Engineer: The target is bacteriophage lambda head decoration protein D, from unclassified Candidatus Kentron.

Target sequence: MATYHEPINLQDLLLHEIHPPWSRDKKPLLEGNVCVMGEVFSLVDGKYRPFDPAGAGDAGIAHSVSTEAVDATDEDKPVVATARGAMLDVDQLVWPDGITEVQKAAALVQLDARGIKTVTTLS

Starting minibinder: QARREERRRERELWLWLMELIPELERAAARIERGDDDAEGSFWDREDIEAFMKHRDYLRQRFERYRRLQ

Folding the sequences together gives this model.
């Protein structure tokens, strides 16, 4: 038996979406990267990569959120991400090491502008 | 309780989309005319083309949602 992927249920991350064929994009994950479900991506030259809050240009803009785990260590690999019209559990997002709360807040505003809404645990 | 929150999330997304449909339609018309101007939008050309591909479905769902409100 192969080891299962970490048990992340997409329904725990993706609480609602308007229309999956429209709400989701499929793009290459840039070679050299490994992502997990909930990973926040930037989009640079048509390829996803982990969001870099200190990044220049598009690399520093939170664009989409991965719906799956993908290992692109040795080559670009397709990955499906939530790109618009969705509501996500903010506690399921995966952020780069060392990100500050101010940087997270800025990234959430960027996602919100694209219609990727997040739910806080303030109830 | 959880059901009320789920309905609120759905409503929020649809209200967001309803506010954007006129902007997306105007951007689509510019592309259809051959203009390259994507002025003032967080939406790039690829996002607008995705809307154009699904516009009939989104319009139909929007109209059904509006009638039920």
């Amino acid at each position: 038996m192969a080891t299962y992927h970490e048990p992340i249920n997409l329904q725990d991350l993706l609480l609602h979406e308007i229309h999956p064929p429209w709400s989701r994009d499929k793009k290459p994950l840039l070679e050299g990267n490994v992502c997990v479900m909930g990973e926040v991506f930037s989009l640079v030259d048509g390829k996803y990569r982990p969001f870099d809050p200190a990044g220049a240009g598009d690399a520093g803009i939170a664009h989409s959120v991965s719906t799956e785990a993908v290992d692109a260590t040795d080559e670009d690999k397709p990955v499906v991400a939530t790109a618009r019209g969705a509501m996500l559990d903010v506690d399921q997002l995966v952020w780069p090491d060392g990100i500050t709360e101010v940087q997270k807040a800025a990234a959430l505003v960027q996602l919100d502008a694209r219609g990727i809404k997040t739910v806080t645990t303030l109830s | 309780q959880a059901r009320r929150e789920e309905r609120r999330r759905e409503r929020e997304l649809w209200l967001w989309l309803m506010e954007l449909i006129p902007e997306l339609e105007r951007a689509a018309a510019r592309i259809e005319r051959g203009d390259d101007d994507a002025e003032g939008s967080f939406w790039d050309r690829e996002d607008i083309e995705a809307f154009m591909k699904h516009r009939d479905y989104l319009r139909q769902r929007f109209e059904r949602y509006r009638r039920l409100q």

Analyst: All structures and binding changes here are computed predictions, not measurements.

Engineer: Binder His54, in the second helix, lies against target His19, Pro21 and Trp22 and hydrogen-bonds to the Pro21 backbone. Is H54Y predicted to bind better, worse or the same as the starting design?

Analyst: About the same, so the start remains the running best. Tyrosine loses the hydrogen bond but packs against the same residues, suggesting that a flat ring matters more than that bond.

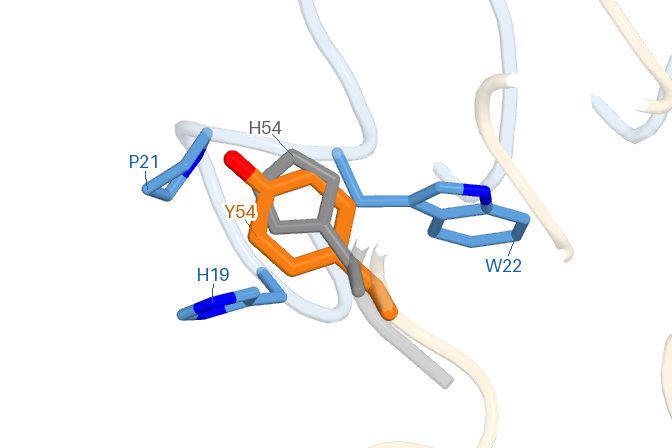
H54Y with target His19, Pro21 and Trp22, showing the old side chain in gray, the new one in orange and target residues in blue. Only one of the repeated predictions is pictured each time, with dashes for its possible hydrogen bonds; the description keeps to bonds found in a majority of the models.

Engineer: At the same histidine, is the H54M mutant predicted to bind more strongly?

Analyst: No, it appears to bind more weakly. Methionine reaches target His19 and Trp22 but loses Pro21, along with the hydrogen bond. A flexible chain probably covers this patch less well than a ring.

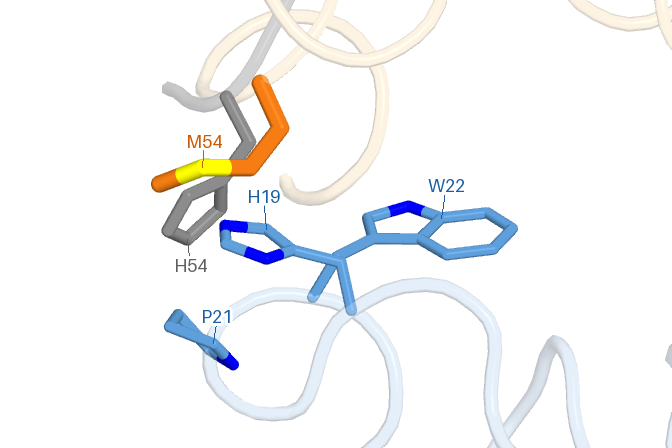
H54M with target His19, Pro21 and Trp22.

Engineer: Binder Leu17, in the first helix, rests on target Ile18 and Trp22. Can L17P be regarded as beneficial for predicted engagement?

Analyst: No, it is detrimental. Proline keeps only Ile18, and binder Glu10 loses touch with target His16. Besides offering less hydrophobic surface, proline lacks the backbone NH that helices use for hydrogen bonding, so it may distort this one.

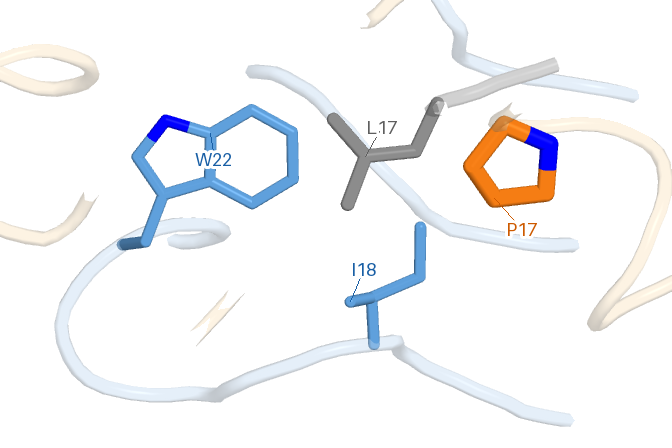
L17P with target Ile18 and Trp22.

Engineer: Binder Asp47, in the second helix, forms salt bridges with target Arg84 and Arg114. Is D47Q likely to make the binder stickier?

Analyst: No, predicted binding is about unchanged. Glutamine gives up the salt bridges but hydrogen-bonds to Arg84 and lies against both arginines. A neutral polar group with enough reach can apparently stand in for the charge.

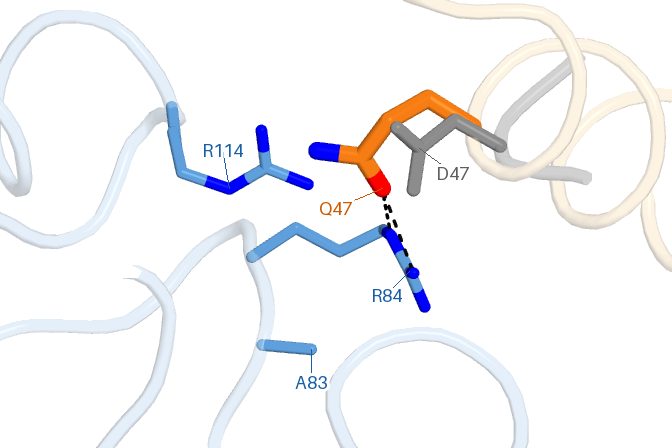
D47Q with target Ala83, Arg84 and Arg114.

Engineer: Back at binder His54, which covers target His19, Pro21 and Trp22, should H54V be considered a predicted downgrade?

Analyst: Yes, a large one. The mutant cannot be placed on the target with confidence, so there are no reliable contacts to read. Valine is short, branches near the backbone and is less suited to helices, so it may fail to fill the space a ring occupies.

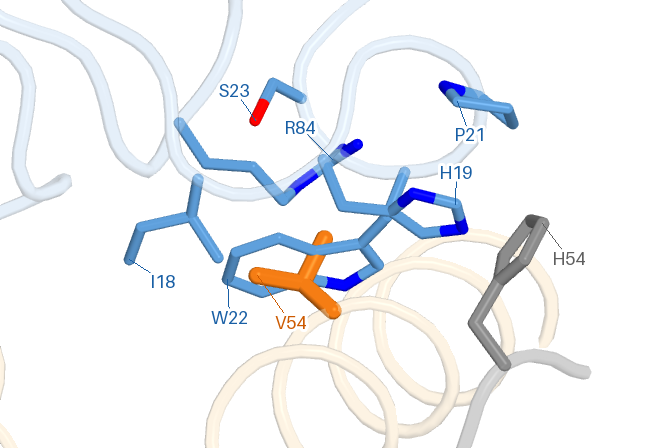
H54V laid onto the earlier design's pose, with target Ile18, His19, Pro21, Trp22, Ser23 and Arg84.

Engineer: D47S replaces the aspartate paired with target Arg84 and Arg114. Is predicted binding better, worse or the same?

Analyst: Worse. Serine hydrogen-bonds to Arg84, and a backbone hydrogen bond forms with target Trp22, but this position loses Arg114. Binder Asp44 picks up that arginine, while binder Trp16 slips off target Ile18 and Trp22. Unlike glutamine, serine seems too short to engage both arginines.

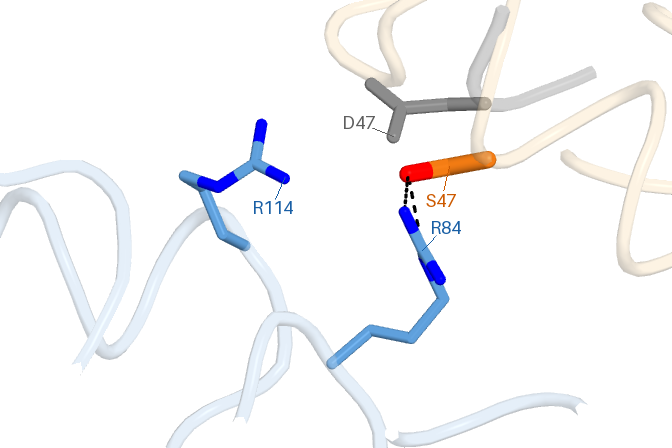
D47S with target Arg84 and Arg114.

Engineer: Binder Ala50, in the second helix, only grazes target Trp22 and Arg84. Is A50R predicted to bind more strongly?

Analyst: No, it appears comparable. The arginine forms a salt bridge with target Asp25, hydrogen-bonds to the backbone of target Pro21 and Arg24, and leans on Trp22 and Arg84. Its positive charge also sits near that of Arg84, which may cancel the gains.

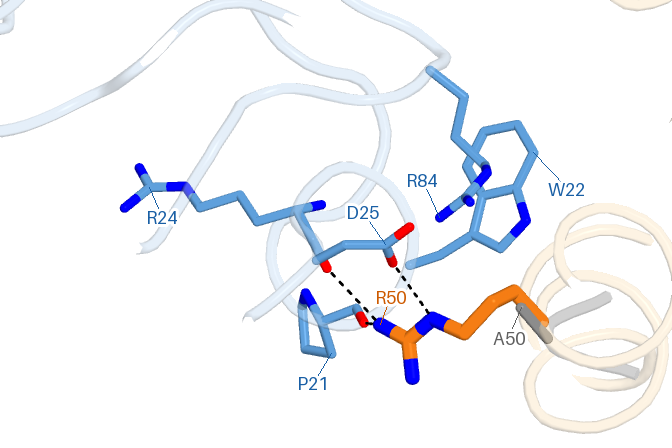
A50R with target Pro21, Trp22, Arg24, Asp25 and Arg84.

Engineer: Binder Glu10, in the first helix, touches target His16. Do the predictions make E10S beneficial?

Analyst: No, it is inconsequential. Serine keeps the contact and adds a hydrogen bond to His16. Neither glutamate's length nor its charge seems necessary here.

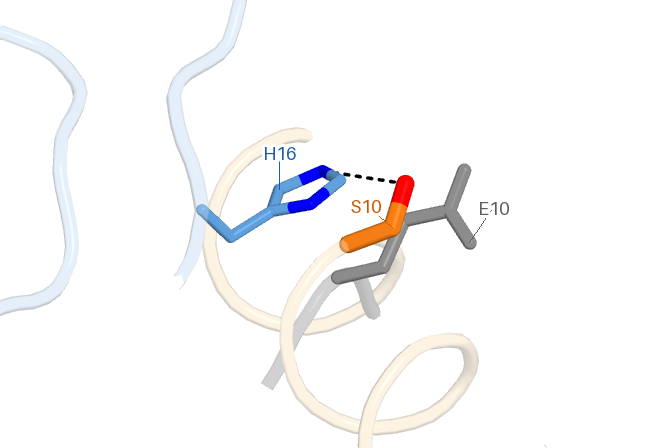
E10S with target His16.

Engineer: Binder Leu13, in the same helix, contacts target His16, Ile18, Gly85, Ala86 and Met87. Is L13A expected to make the binder stickier?

Analyst: No, likely about unchanged. Alanine retains only His16, and binder Trp16 loses target Ile18 and Trp22, although binder Leu20 now meets target Gly115. The contacts do not explain why so much lost packing costs so little.

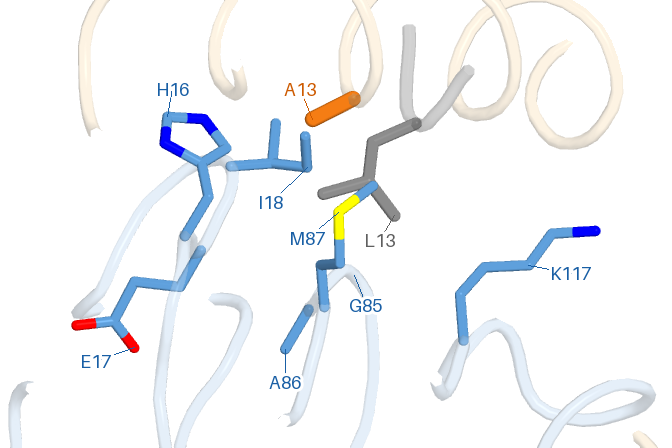
L13A with target His16, Glu17, Ile18, Gly85, Ala86, Met87 and Lys117.

Engineer: Binder Tyr57, in the second helix, sits against target His19. Would Y57L be a predicted downgrade?

Analyst: No, essentially a lateral move. Leucine also rests on His19, so this contact seems to need neither an aromatic ring nor a hydroxyl.

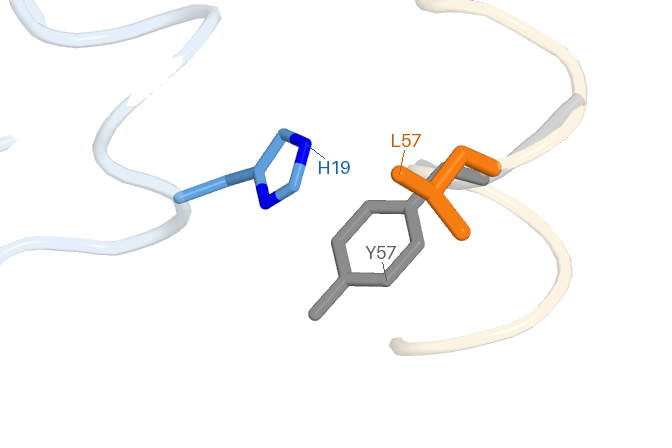
Y57L with target His19.

Engineer: Binder Arg9, in the first helix, lies on target Met87 and Val119. Is R9Y predicted to be better, worse or the same for binding?

Analyst: Far better, and it becomes the running best. Tyrosine keeps those contacts and extends to target Leu15 and His16. Elsewhere, binder Glu6 hydrogen-bonds to His16, and binder Trp43 settles against target Arg114, as it also does in several mutants that bring no gain. The likely benefit is a broad, uncharged ring covering a largely hydrophobic patch of the target's strands, where arginine's charge has no partner.

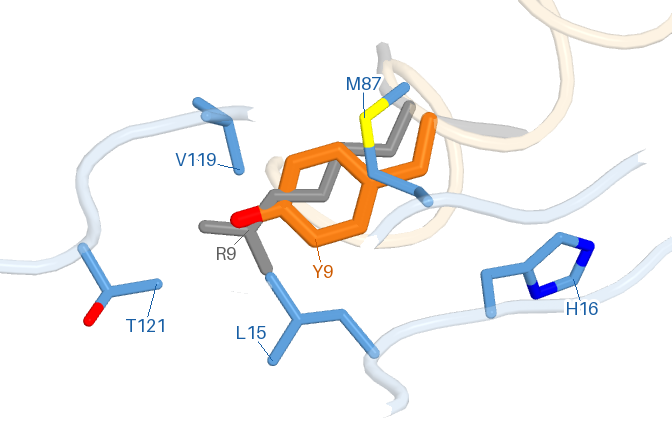
R9Y with target Leu15, His16, Met87, Val119 and Thr121.

Engineer: With Tyr9 in place, binder Trp43, in a loop, lies against target Arg114. Is W43F predicted to strengthen binding?

Analyst: No, it appears weaker than the running best. Phenylalanine makes no lasting contact with the target. Tryptophan's larger, more electron-rich ring is probably better able to reach and hold the arginine.

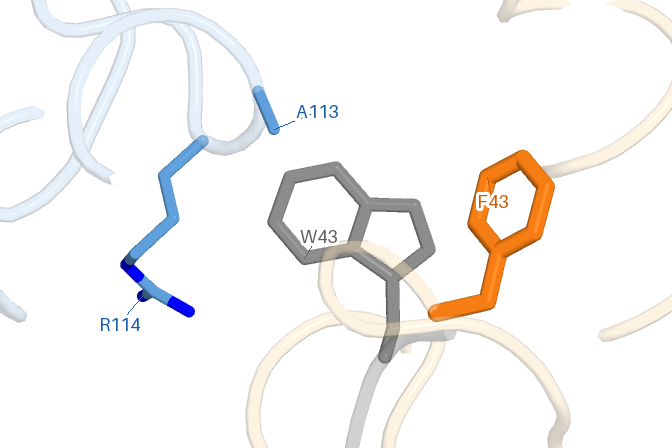
W43F with target Ala113 and Arg114.

Engineer: Binder Ala50 still just brushes target Trp22 and Arg84. Can A50N be counted as a predicted benefit?

Analyst: No, it makes little difference. Asparagine hydrogen-bonds to the Trp22 backbone, but that may merely replace bonds to water. As with arginine, extra polar contact at this position brings no clear gain.

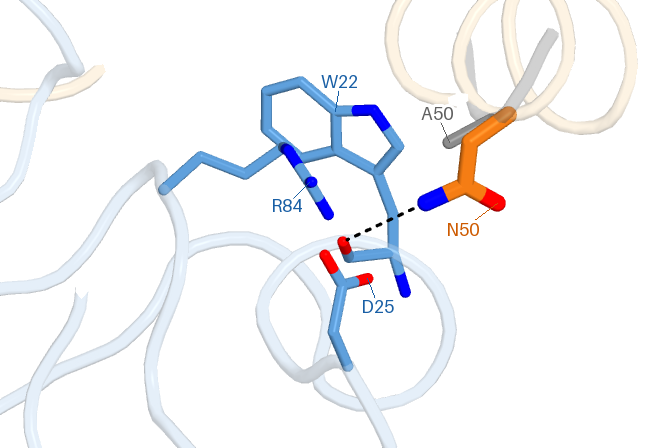
A50N with target Trp22, Asp25 and Arg84.

Engineer: Y57W enlarges the ring that touches target His19. Is the binder likely to be stickier in the prediction?

Analyst: No, likely unchanged. Tryptophan still contacts only His19. With leucine, tyrosine and tryptophan all comparable, extra bulk here seems to find nothing more to cover.

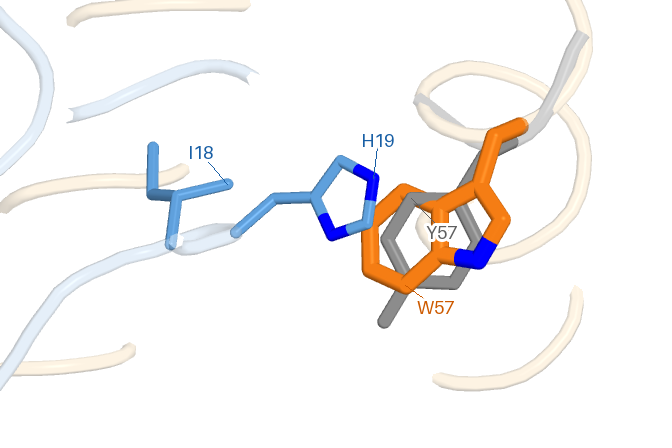
Y57W with target Ile18 and His19.

Engineer: In the running best, binder Asp47 pairs with target Arg84 and Arg114 while sitting near the like charge of target Asp25. Is D47R a predicted downgrade?

Analyst: Yes, a large one. The salt bridges vanish, and the new arginine lies against Arg114, positive beside positive. Binder Phe42 loses target Ala113, and binder Trp43 loses Arg114. Repulsion probably disturbs the neighboring binder loop as well as this site.

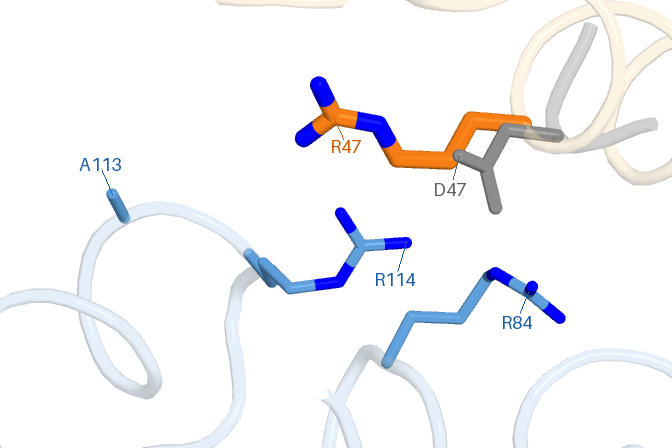
D47R with target Arg84, Ala113 and Arg114.

Engineer: Binder Leu20, in the first helix, has no consistent contact with the target. Is L20I predicted to bind better, worse or the same?

Analyst: Better, so it joins R9Y in the running best. Isoleucine has no consistent target contact either, so the interface does not explain the gain. It might alter packing within the binder, but that is a guess.

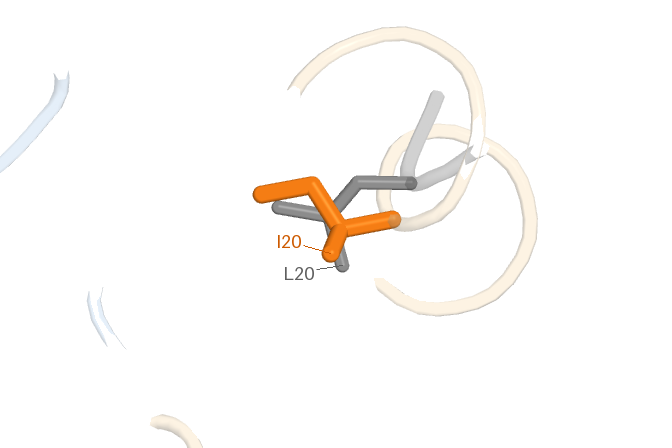
L20I, with no target residue close enough to be drawn.

Engineer: Binder Asp44, in the loop, makes only glancing contact with target Leu43. Is D44Q predicted to bind more strongly?

Analyst: No, it appears comparable, and Asp44 stays. Glutamine makes no stable contact with the target, suggesting that this side chain contributes little in the running best.

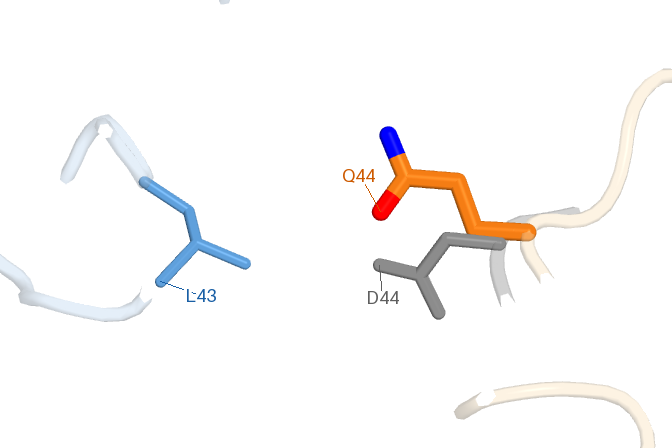
D44Q with target Leu43.

Engineer: Which design comes out best overall?

Analyst: R9Y+L20I, which is predicted to bind far better than the start, with a confidently modelled interface.

Final sequence: QARREERRYERELWLWLMEIIPELERAAARIERGDDDAEGSFWDREDIEAFMKHRDYLRQRFERYRRLQ

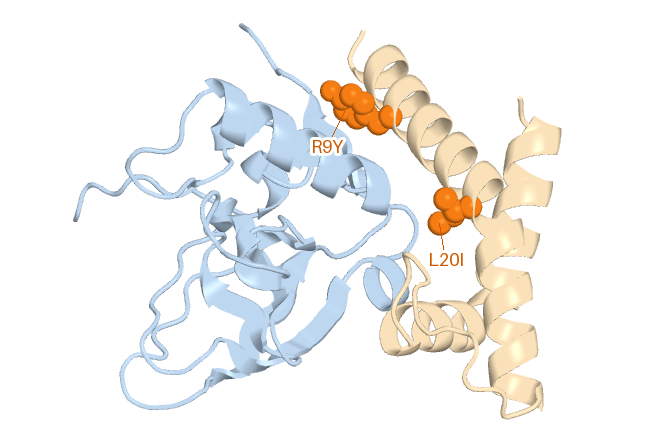
The final complex, with the target in pale blue, the binder in pale orange and the side chains that differ from the start as orange spheres.

Engineer: What does this target want from a binder?

Analyst: The predictions favor hydrophobic coverage from the first helix, most clearly tyrosine at binder position 9 over target Leu15, His16, Met87 and Val119. Binder Trp14, Trp16 and Leu17 gather around target Ile18, though neither tryptophan is tested by mutation. Isoleucine is preferred to leucine at position 20, for unclear reasons.

In the second helix, they favor a flat ring, histidine or tyrosine, at position 54 against target His19, Pro21 and Trp22. The target's Arg84 and Arg114 are best met by aspartate or glutamine at binder position 47, with the loop's Trp43 against Arg114. Binder positions 10, 13, 44, 50 and 57 tolerate the replacements tried, without gain.

They disfavor, above all, arginine at binder position 47 and valine at 54, and also serine at 47, methionine at 54, proline at 17 and phenylalanine at 43. Added hydrogen bonds alone bring no clear predicted benefit, while an aromatic ring on the target's hydrophobic patch brings the largest.